The target was a HEAT repeat-containing protein from Actinomycetes.

Target sequence: MAKVDELLRYIDDPDDDSTLAYQVVDEIAASGDTSLLPRLTAELRRFLDTGDFYGRDVIADTLAGLGGIDVLPLLIEASARDLGDDQDTLQSTVLELMGTDKRRAGAILDELEAEGRPDLRHRVAQARELLDSGVI

Starting binder: GSEIVKIAEHHWDKLSRLGAIYIAAIRKRAEVSDDGFALLASLFNGEVDKVKSVSAEAAEIVKNDPELRAKVEAVQAKLDKLKAEVDELEQ

Predicted starting complex, target first:
Amino acid sequence: MAKVDELLRYIDDPDDDSTLAYQVVDEIAASGDTSLLPRLTAELRRFLDTGDFYGRDVIADTLAGLGGIDVLPLLIEASARDLGDDQDTLQSTVLELMGTDKRRAGAILDELEAEGRPDLRHRVAQARELLDSGVI
Amino acid sequence: GSEIVKIAEHHWDKLSRLGAIYIAAIRKRAEVSDDGFALLASLFNGEVDKVKSVSAEAAEIVKNDPELRAKVEAVQAKLDKLKAEVDELEQ
Repeated sequence: MAKVDELLRYIDDPDDDSTLAYQVVDEIAASGDTSLLPRLTAELRRFLDTGDFYGRDVIADTLAGLGGIDVLPLLIEASARDLGDDQDTLQSTVLELMGTDKRRAGAILDELEAEGRPDLRHRVAQARELLDSGVI
Repeated sequence: GSEIVKIAEHHWDKLSRLGAIYIAAIRKRAEVSDDGFALLASLFNGEVDKVKSVSAEAAEIVKNDPELRAKVEAVQAKLDKLKAEVDELEQ
């Protein structure tokens, strides 16, 4: 919990040029402390609700590094929320995450396709196309 | 000083991975839709711009430190090589 509080302070620090935030991202991922996943998920949703795309991206990287491929549905859900930015960092995180376990990524996309949520349809289709293209 | 160099190296690592994906997409162009290709191009070019801007800032900050300057110059050289490779493939 203290490391997540530290990360949030750096995300919100107007003087940080992202160096310290991304150092804490790496520390959390290296810790393997998966008990932090519920708190990180709550913070992601808060940043989505407030429209903070920098906070979204930093927390998404942390979730991917700590939680691995099983956070893919959460990150696709996050990408389906339009915050007015181009999502360069978030989309890069999604592509890299799928690349860590292509078979599990495929199974996750199967589940999302079967679920058929209209709000996710475009992002799920985009992820599927890129996974199946063989370029990842 | 050494913090900005780490930022430049971080963005190079990210660009290197995006570059491999984008190069694969250029070679397998028929396997990728126009929308998917446009996304990959946007991700790649955005990160190229980030590496350019961060490495230029780093170069100025560390210009009088030979060890750190060498690290920044290595990032810039790798960027130039990757860009040249992508440019050749896009012709």

Every structure and binding outcome here was predicted by computation, not measured.

The first step was Glu9Gln+Leu43Gln+Glu57Lys+Asn64Asp, and with it the binder was predicted to grip the target worse. In the binder's second helix, Leu43 had rested against target Asp88 and Gln91. Glutamine kept those contacts, reached Ser92 and hydrogen-bonded to the Gln91 backbone, while the new Lys57 formed a salt bridge with target Asp17. Binder positions 9 and 64 had no lasting contacts. Elsewhere, binder Lys28 lost its hydrogen bond to the backbone of target Gly134, which may have helped outweigh the gains. The starting binder remained the reference, the best design so far and the basis for the next step.

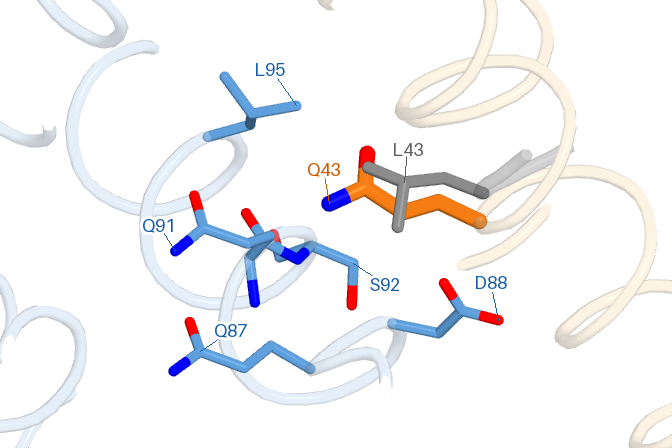
Leu43Gln, with the old side chain in gray, the new one in orange, and target Asp88, Gln91 and Ser92 among the residues in blue. Dashes in these pictures mark polar contacts in a single prediction; some don't hold up in repeat predictions, and the text doesn't count them.

As a variant of the reference, Ser55Ala was modelled as a roughly equal binder. Neither serine nor alanine at this second-helix position held on to the target, so removing the hydroxyl broke no interface bond. A contact between binder Glu31 and target Ser133 disappeared at no evident cost. The mutation was not kept.

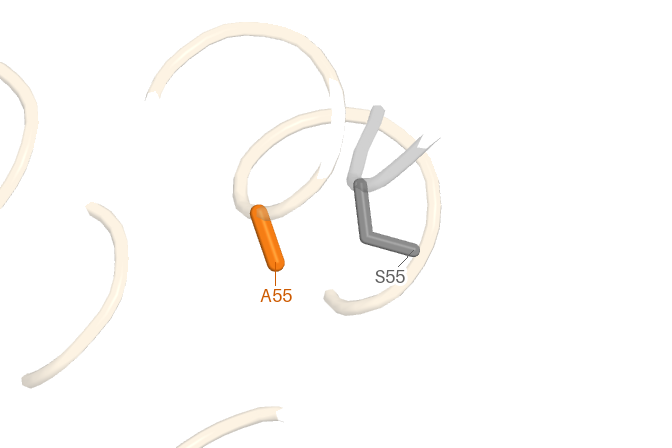
Ser55Ala, with no target residue close enough to draw.

In the Lys81Ala variant, predicted recognition of the target was intact. This third-helix position made no stable contact before or after, which probably explains why its charge was dispensable. The reference stayed as it was.

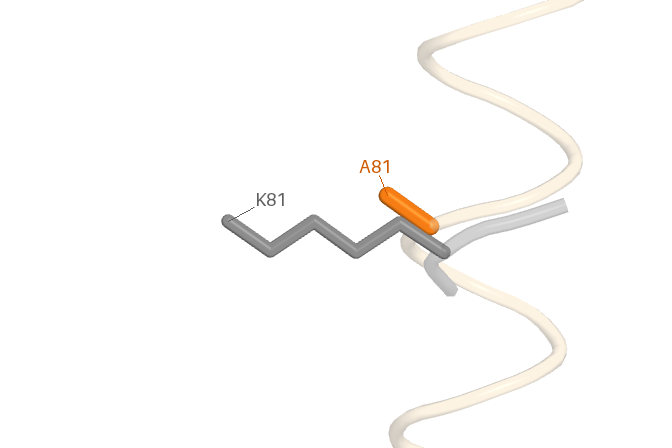
Lys81Ala, with no target residue within drawing range.

With Asp49Asn, the computed grip was about the same. Neither the acid nor its neutral amide engaged the target from this spot in the second helix. Binder Ile21 picked up target Ile136 and binder Glu31 let go of target Ser133, but the exchange brought no advantage and the mutation was left behind.

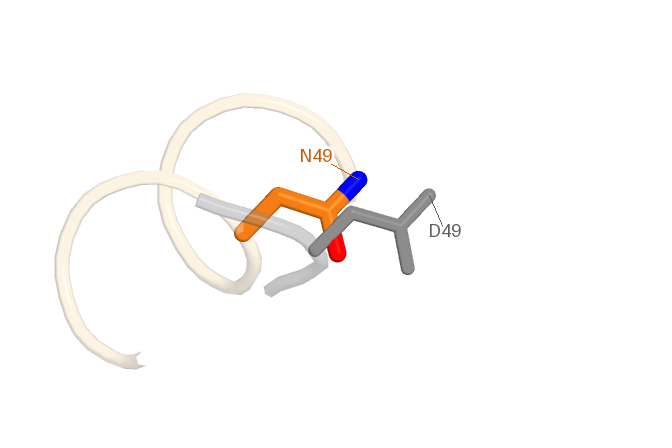
Asp49Asn, with no target residue near enough to appear.

Lys14Arg was predicted to be about as effective a binder as the reference. From the first helix, lysine had only grazed target Thr89, Ser92 and Glu96, whereas arginine formed salt bridges with target Asp61 and Glu96. A positive side chain is a natural match for those acids, and the contacts do not explain why the bridges brought no gain. Lysine was retained.

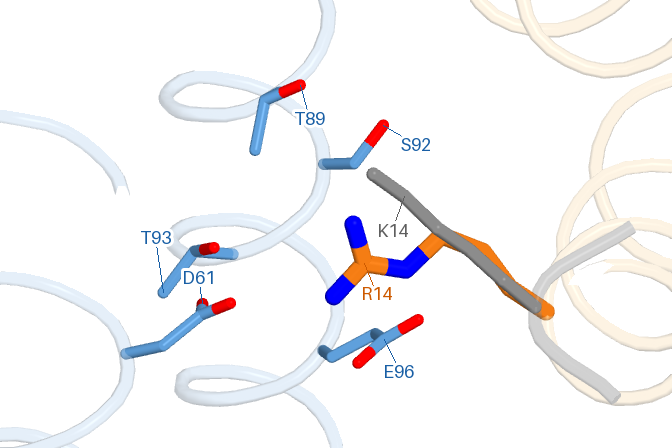
Lys14Arg beside target Asp61, Thr89, Ser92, Thr93 and Glu96.

In the His10Gln+Ala25Gly+Leu43Phe+Glu47Gln variant, modelled recognition of the target was better. The binder shifted, and previously idle positions joined the interface: Gln10 lay against target Tyr22, and Gln47 hydrogen-bonded to target Thr89. Phe43 kept leucine's contact with target Gln91 and traded Asp88 for the hydrophobic Leu130. Binder Lys14 now formed salt bridges with target Asp61 and Glu96 and a hydrogen bond to Thr93.

In exchange, binder position 25 lost its hold on target Val135, as did binder Ile21 and Ala24. Removing a negative charge near the target's acids may have helped, but no single mutation could be credited. All four were carried forward as the new reference.

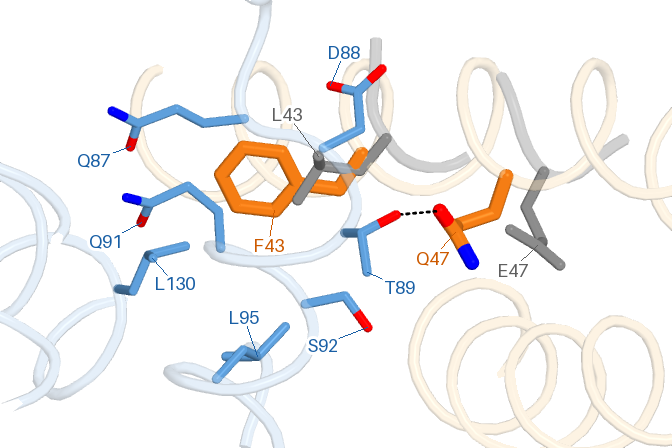
Leu43Phe+Glu47Gln near target Asp88, Thr89, Gln91 and Leu130.

With Ile4Phe+Leu18Met+Val32Ile+Ser42Ala, the binder was predicted to grip far worse. All four original residues had only skimmed the target. Afterwards Met18 leaned on target Ser92, Ile32 in the loop remained marginal, and Phe4 and Ala42 had no lasting contact. The binder moved, separating its Gln10 from target Tyr22 and its Lys14 from target Asp61 and Thr93. Mutations at the rim had apparently disturbed contacts elsewhere, and the set was dropped.

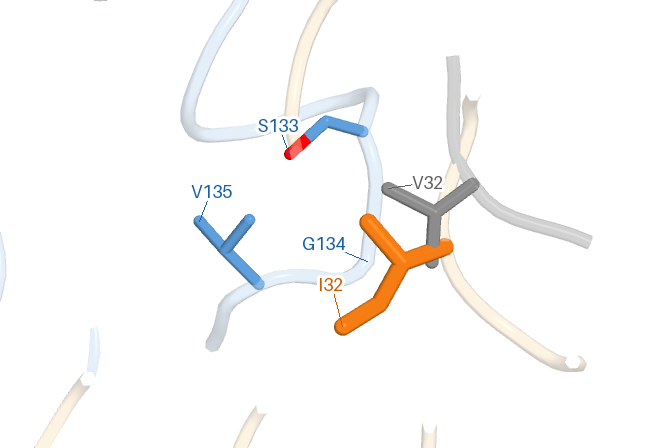
Val32Ile beside target Ser133, Gly134 and Val135.

Compared with the reference, Ile7Leu+Phe43Tyr+Gly46Asn+Gln47Glu was a much weaker binder in the prediction. Binder position 47 lost its hydrogen bond to target Thr89 and put a negative charge beside target Asp86 and Asp88, making repulsion a plausible contributor. Position 7 moved from target Ser18 and Thr19 to Phe53, while Tyr43 and Asn46 kept their predecessors' partners. Binder Lys14 also lost its salt bridge to target Glu96, and binder Ser33 its side-chain hydrogen bond to target Glu129. None of the mutations was kept.

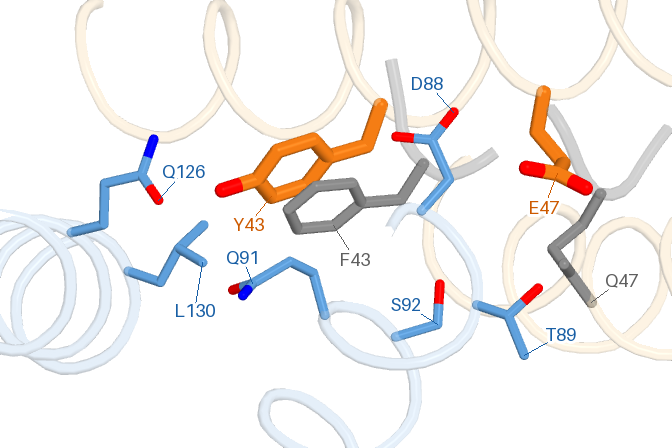
Phe43Tyr+Gln47Glu with target Asp88, Thr89, Gln91 and Leu130.

In the Arg17Ala+Glu31Asp+Phe37Ser+Leu39Met variant, computed recognition was far poorer. The binder could not be placed reliably, so only the old contacts offered clues. Arg17 had formed a salt bridge with target Glu96, which alanine cannot do, and Leu39 had nestled against target Gln126, Glu129 and Leu130. Glu31 and Phe37 had been peripheral. Losing arginine was a reasonable suspect, though it was not tested alone. The reference stood.

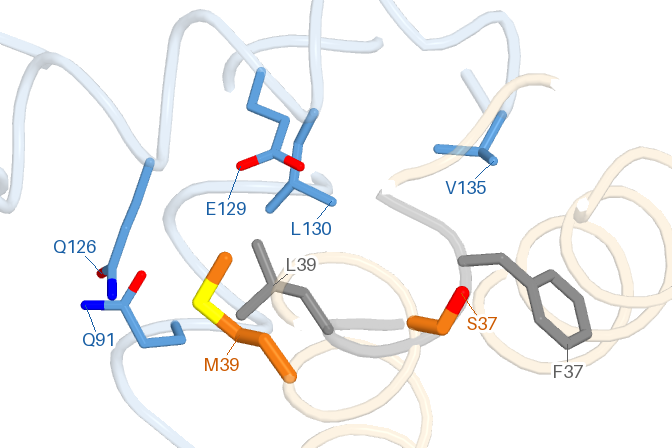
Leu39Met+Phe37Ser near target Gln126, Glu129, Leu130 and Val135.

With Gln10Val+Lys28Val+Asp35Leu+Gln47Tyr, the expected grip was far worse. Val10 still met target Tyr22, and Leu35 removed a like-charge pairing with target Glu129. But the short, nonpolar Val28 lost lysine's hydrogen bond to the target's Gly134 backbone and its contact with Val135. Tyr47 lay against target Asp88 and Thr89 without glutamine's hydrogen bond, and binder Lys14 lost its bridge to target Glu96. These polar losses probably outweighed any relief from repulsion, and the variant was set aside.

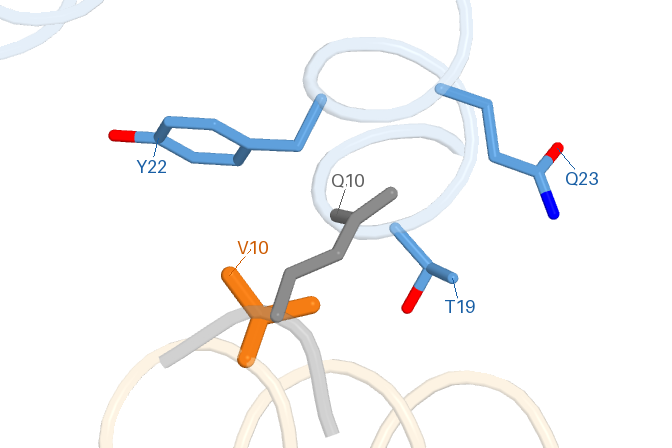
Gln10Val beside target Thr19, Tyr22 and Gln23.

Glu3Leu came out as a weaker predicted binder than the reference. Near the start of the first helix, glutamate had sat close to the like-charged target Asp17, but had also rested on Thr19 and Leu20. Leucine instead met target Pro14, through packing and a hydrogen bond between backbones. Easing the repulsion seemingly did not make up for the original contacts, so Glu3 stayed.

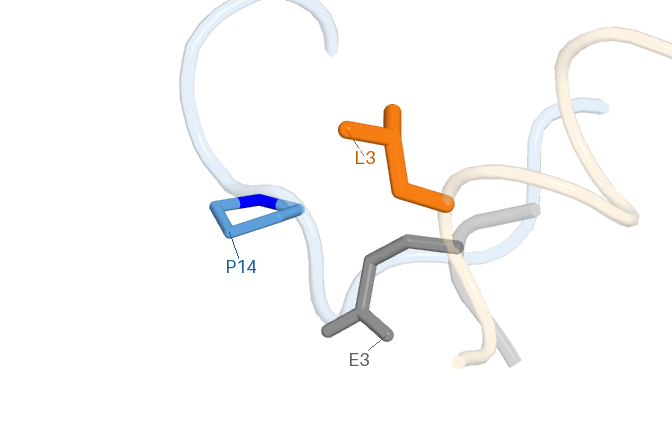
Glu3Leu near target Pro14, with the old binder laid onto the new pose.

In the Ile7Gln variant, predicted recognition was poorer. Isoleucine, in the first helix, had pressed against target Ser18 and Thr19. Glutamine touched target Asp17 and Ser18 and made a backbone hydrogen bond with Thr19. A polar group must shed water to enter an interface, so the new arrangement may have been worth less than isoleucine's compact packing. Ile7 was retained.

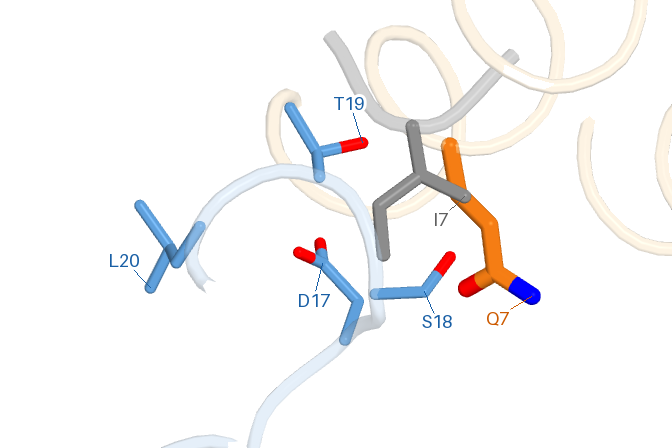
Ile7Gln alongside target Asp17, Ser18, Thr19 and Leu20.

With Glu3Met+Ile4Val+Arg17Met+Phe37Asn, the modelled grip was much worse, and no dependable bound arrangement emerged. Glu3 had contacted target Thr19 and Leu20, while Ile4 and Phe37 had only brushed the surface. Methionine offers much of arginine's length but no charge to pair with target Glu96. This again pointed toward binder Arg17, although both sets that removed it also replaced Phe37, which might support the binder's own fold. The reference was unchanged.

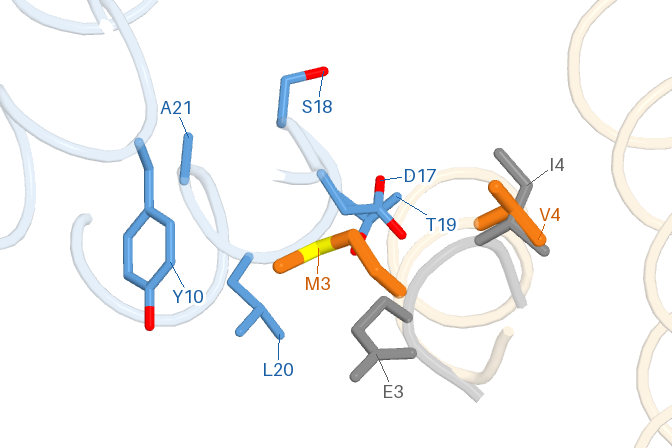
Glu3Met+Ile4Val laid onto the reference pose, near target Asp17, Ser18, Thr19 and Leu20.

As a variant of the reference, Lys14Gln was computed to be a weaker binder. The neutral amide hydrogen-bonded to target Thr89, but the salt bridges to Asp61 and Glu96 and the hydrogen bond to Thr93 were gone, and the binder shifted. Together with the earlier tolerance of arginine, this suggested that the site preferred a long, positive side chain. The mutation was discarded.

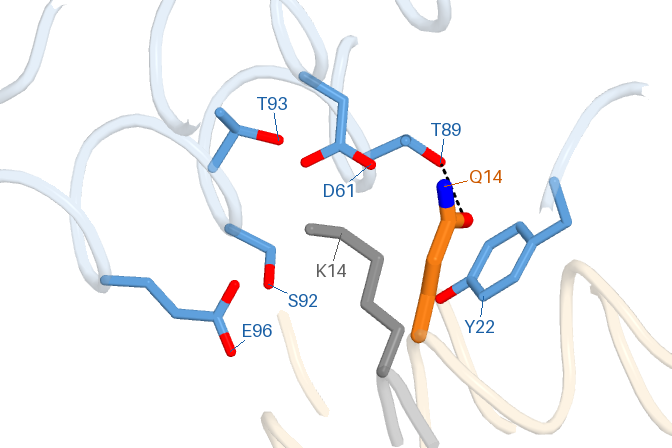
Lys14Gln among target Asp61, Thr89, Thr93 and Glu96.

In the Glu3Asp+Ile7Val+Lys14Gly+Gly36Glu variant, recognition was predicted to be far poorer, with no trustworthy placement on the target. Glycine removed the side chain that had reached target Asp61 and Glu96, and binder positions 3 and 7 both became shorter. Gly36 had made a backbone hydrogen bond with target Glu129, so glutamate there could have added both crowding and repulsion. These effects could not be separated, and the set was dropped.

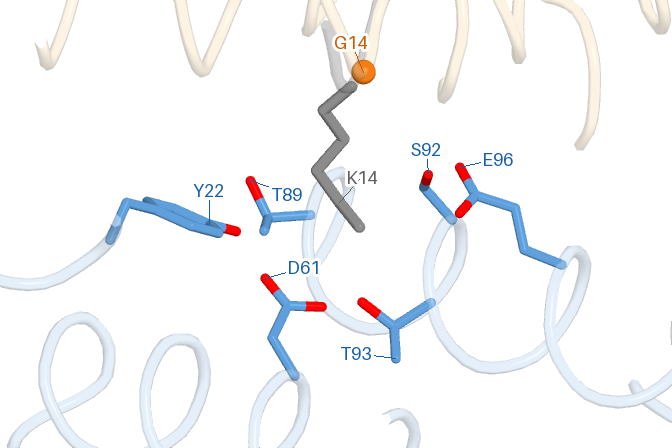
Lys14Gly laid onto the reference pose, with target Asp61, Thr89, Thr93 and Glu96.

With Lys14Val, the binder was expected to grip the target worse. Valine kept only the contact with target Thr89, having neither the reach nor the charge for lysine's polar bonds. Binder Gln47 also lost its hydrogen bond to that threonine, and binder Glu9 came close to the like-charged target Asp17. New packing by binder Lys6 and Gln10 evidently did not compensate, and lysine stayed.

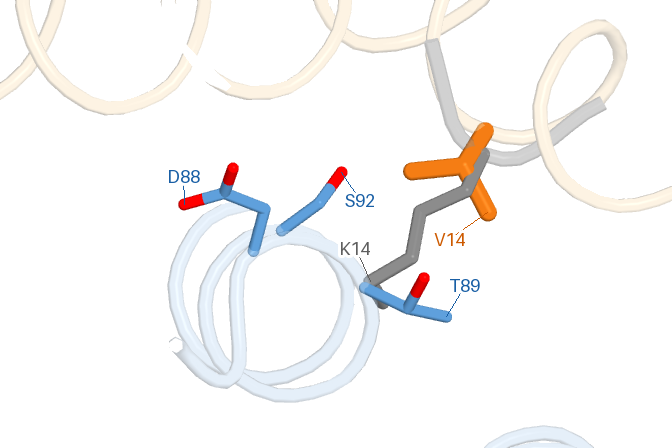
Lys14Val near target Asp88, Thr89 and Ser92, with the old binder laid onto the new pose.

Lys6Leu+Gln10Tyr+Phe37Ile+Phe43Arg was a far weaker predicted binder than the reference, and its position on the target was uncertain. Phe43 had lain against target Gln91 and Leu130, where arginine might have forced a charge into a partly hydrophobic site. Tyrosine also added bulk where Gln10 had met target Tyr22, while Lys6 and Phe37 had made only glancing contact. The cause remained unresolved, and nothing was carried forward.

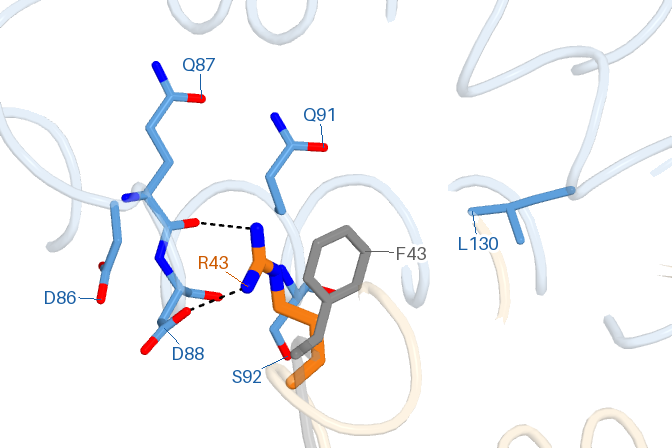
Phe43Arg near target Asp88, Gln91, Ser92 and Leu130.

In the Phe43Ile variant, predicted recognition of the target was far better. Isoleucine kept the contact with target Gln91 and exchanged Leu130 for Ser92, and the binder settled into a new position. Its Gln10 left target Tyr22 to hydrogen-bond with Asp26. Its Lys14 gave up target Asp61 and Thr93, hydrogen-bonding to Ser92 and lying along Glu96. The gain belonged to this lone mutation, perhaps because a smaller, branched hydrophobic side chain let the helices seat more comfortably. This became the reference.

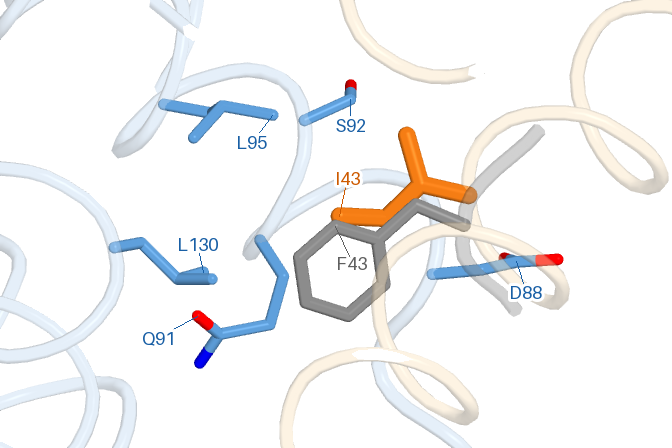
Phe43Ile with target Asp88, Gln91, Ser92, Leu95 and Leu130.

With Ile7Arg+Lys28Glu+Ser33Asn+Leu40Ile, the computed grip was far worse. Glu28 lost the hydrogen bond to the target's Gly134 backbone, consistent with a carboxylate being unable to donate one. Asn33 traded serine's hydrogen bonds to target Glu129 for a backbone bond with Ser133, and position 40 moved from target Leu130 to Leu95 and Val135. Position 7 stayed marginal. The binder shifted, undoing the hydrogen bonds its Gln10 and Lys14 had just gained. Any of these changes could have contributed, and the reference was kept.

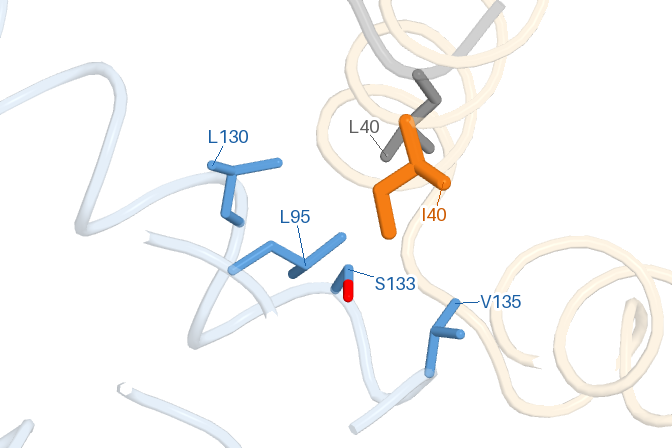
Leu40Ile among target Leu95, Leu130, Ser133 and Val135.

The best design overall was the one produced by the Phe43Ile step. It differed from the start by His10Gln+Ala25Gly+Leu43Ile+Glu47Gln and was predicted to bind far better, with a confidently modelled interface.

Final binder: GSEIVKIAEQHWDKLSRLGAIYIAGIRKRAEVSDDGFALLASIFNGQVDKVKSVSAEAAEIVKNDPELRAKVEAVQAKLDKLKAEVDELEQ

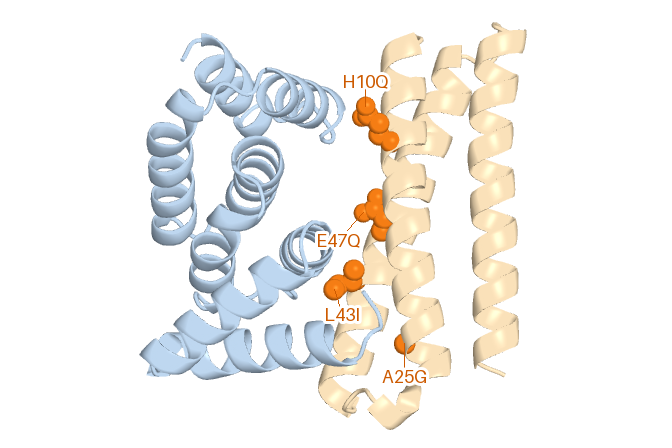
The whole final complex, with the target in pale blue, the binder in pale orange and the side chains that differ from the start as orange spheres.

Against this target, the predictions favored a first helix with long, positive side chains facing the acidic surface around target Glu96. Binder Arg17 supplied the salt bridge, while position 14 accepted lysine or arginine and fared worse with glutamine or valine. Binder Gln10 added a hydrogen bond to target Asp26. Nonpolar residues provided packing: binder Ile4 on target Thr19, Leu18 on target Ser92 and Glu96, Ile21 on target Leu95, Val135 and Ile136, and Ala24 on target Val135.

In the second helix, the clearest preference was for a compact hydrophobic residue at position 43, where isoleucine fitted against target Gln91 and Ser92. Nearby, binder Leu39 covered target Gln91 and Gln126, Leu40 met target Leu130, and Lys50 hydrogen-bonded to target Thr89. Every reference also kept hydrogen-bond donors at binder positions 28 and 33, lysine for the target's Gly134 backbone and serine for its Glu129.

The predictions disfavored leucine at binder position 3 and glutamine at 7. More tentatively, since these mutations came in groups, they argued against removing Arg17 or Lys28, placing an acid at 36 or 47, or making 43 polar or charged. Extra salt bridges alone did not ensure better predicted binding, and the largest gain came from changing the size and shape of one hydrophobic side chain.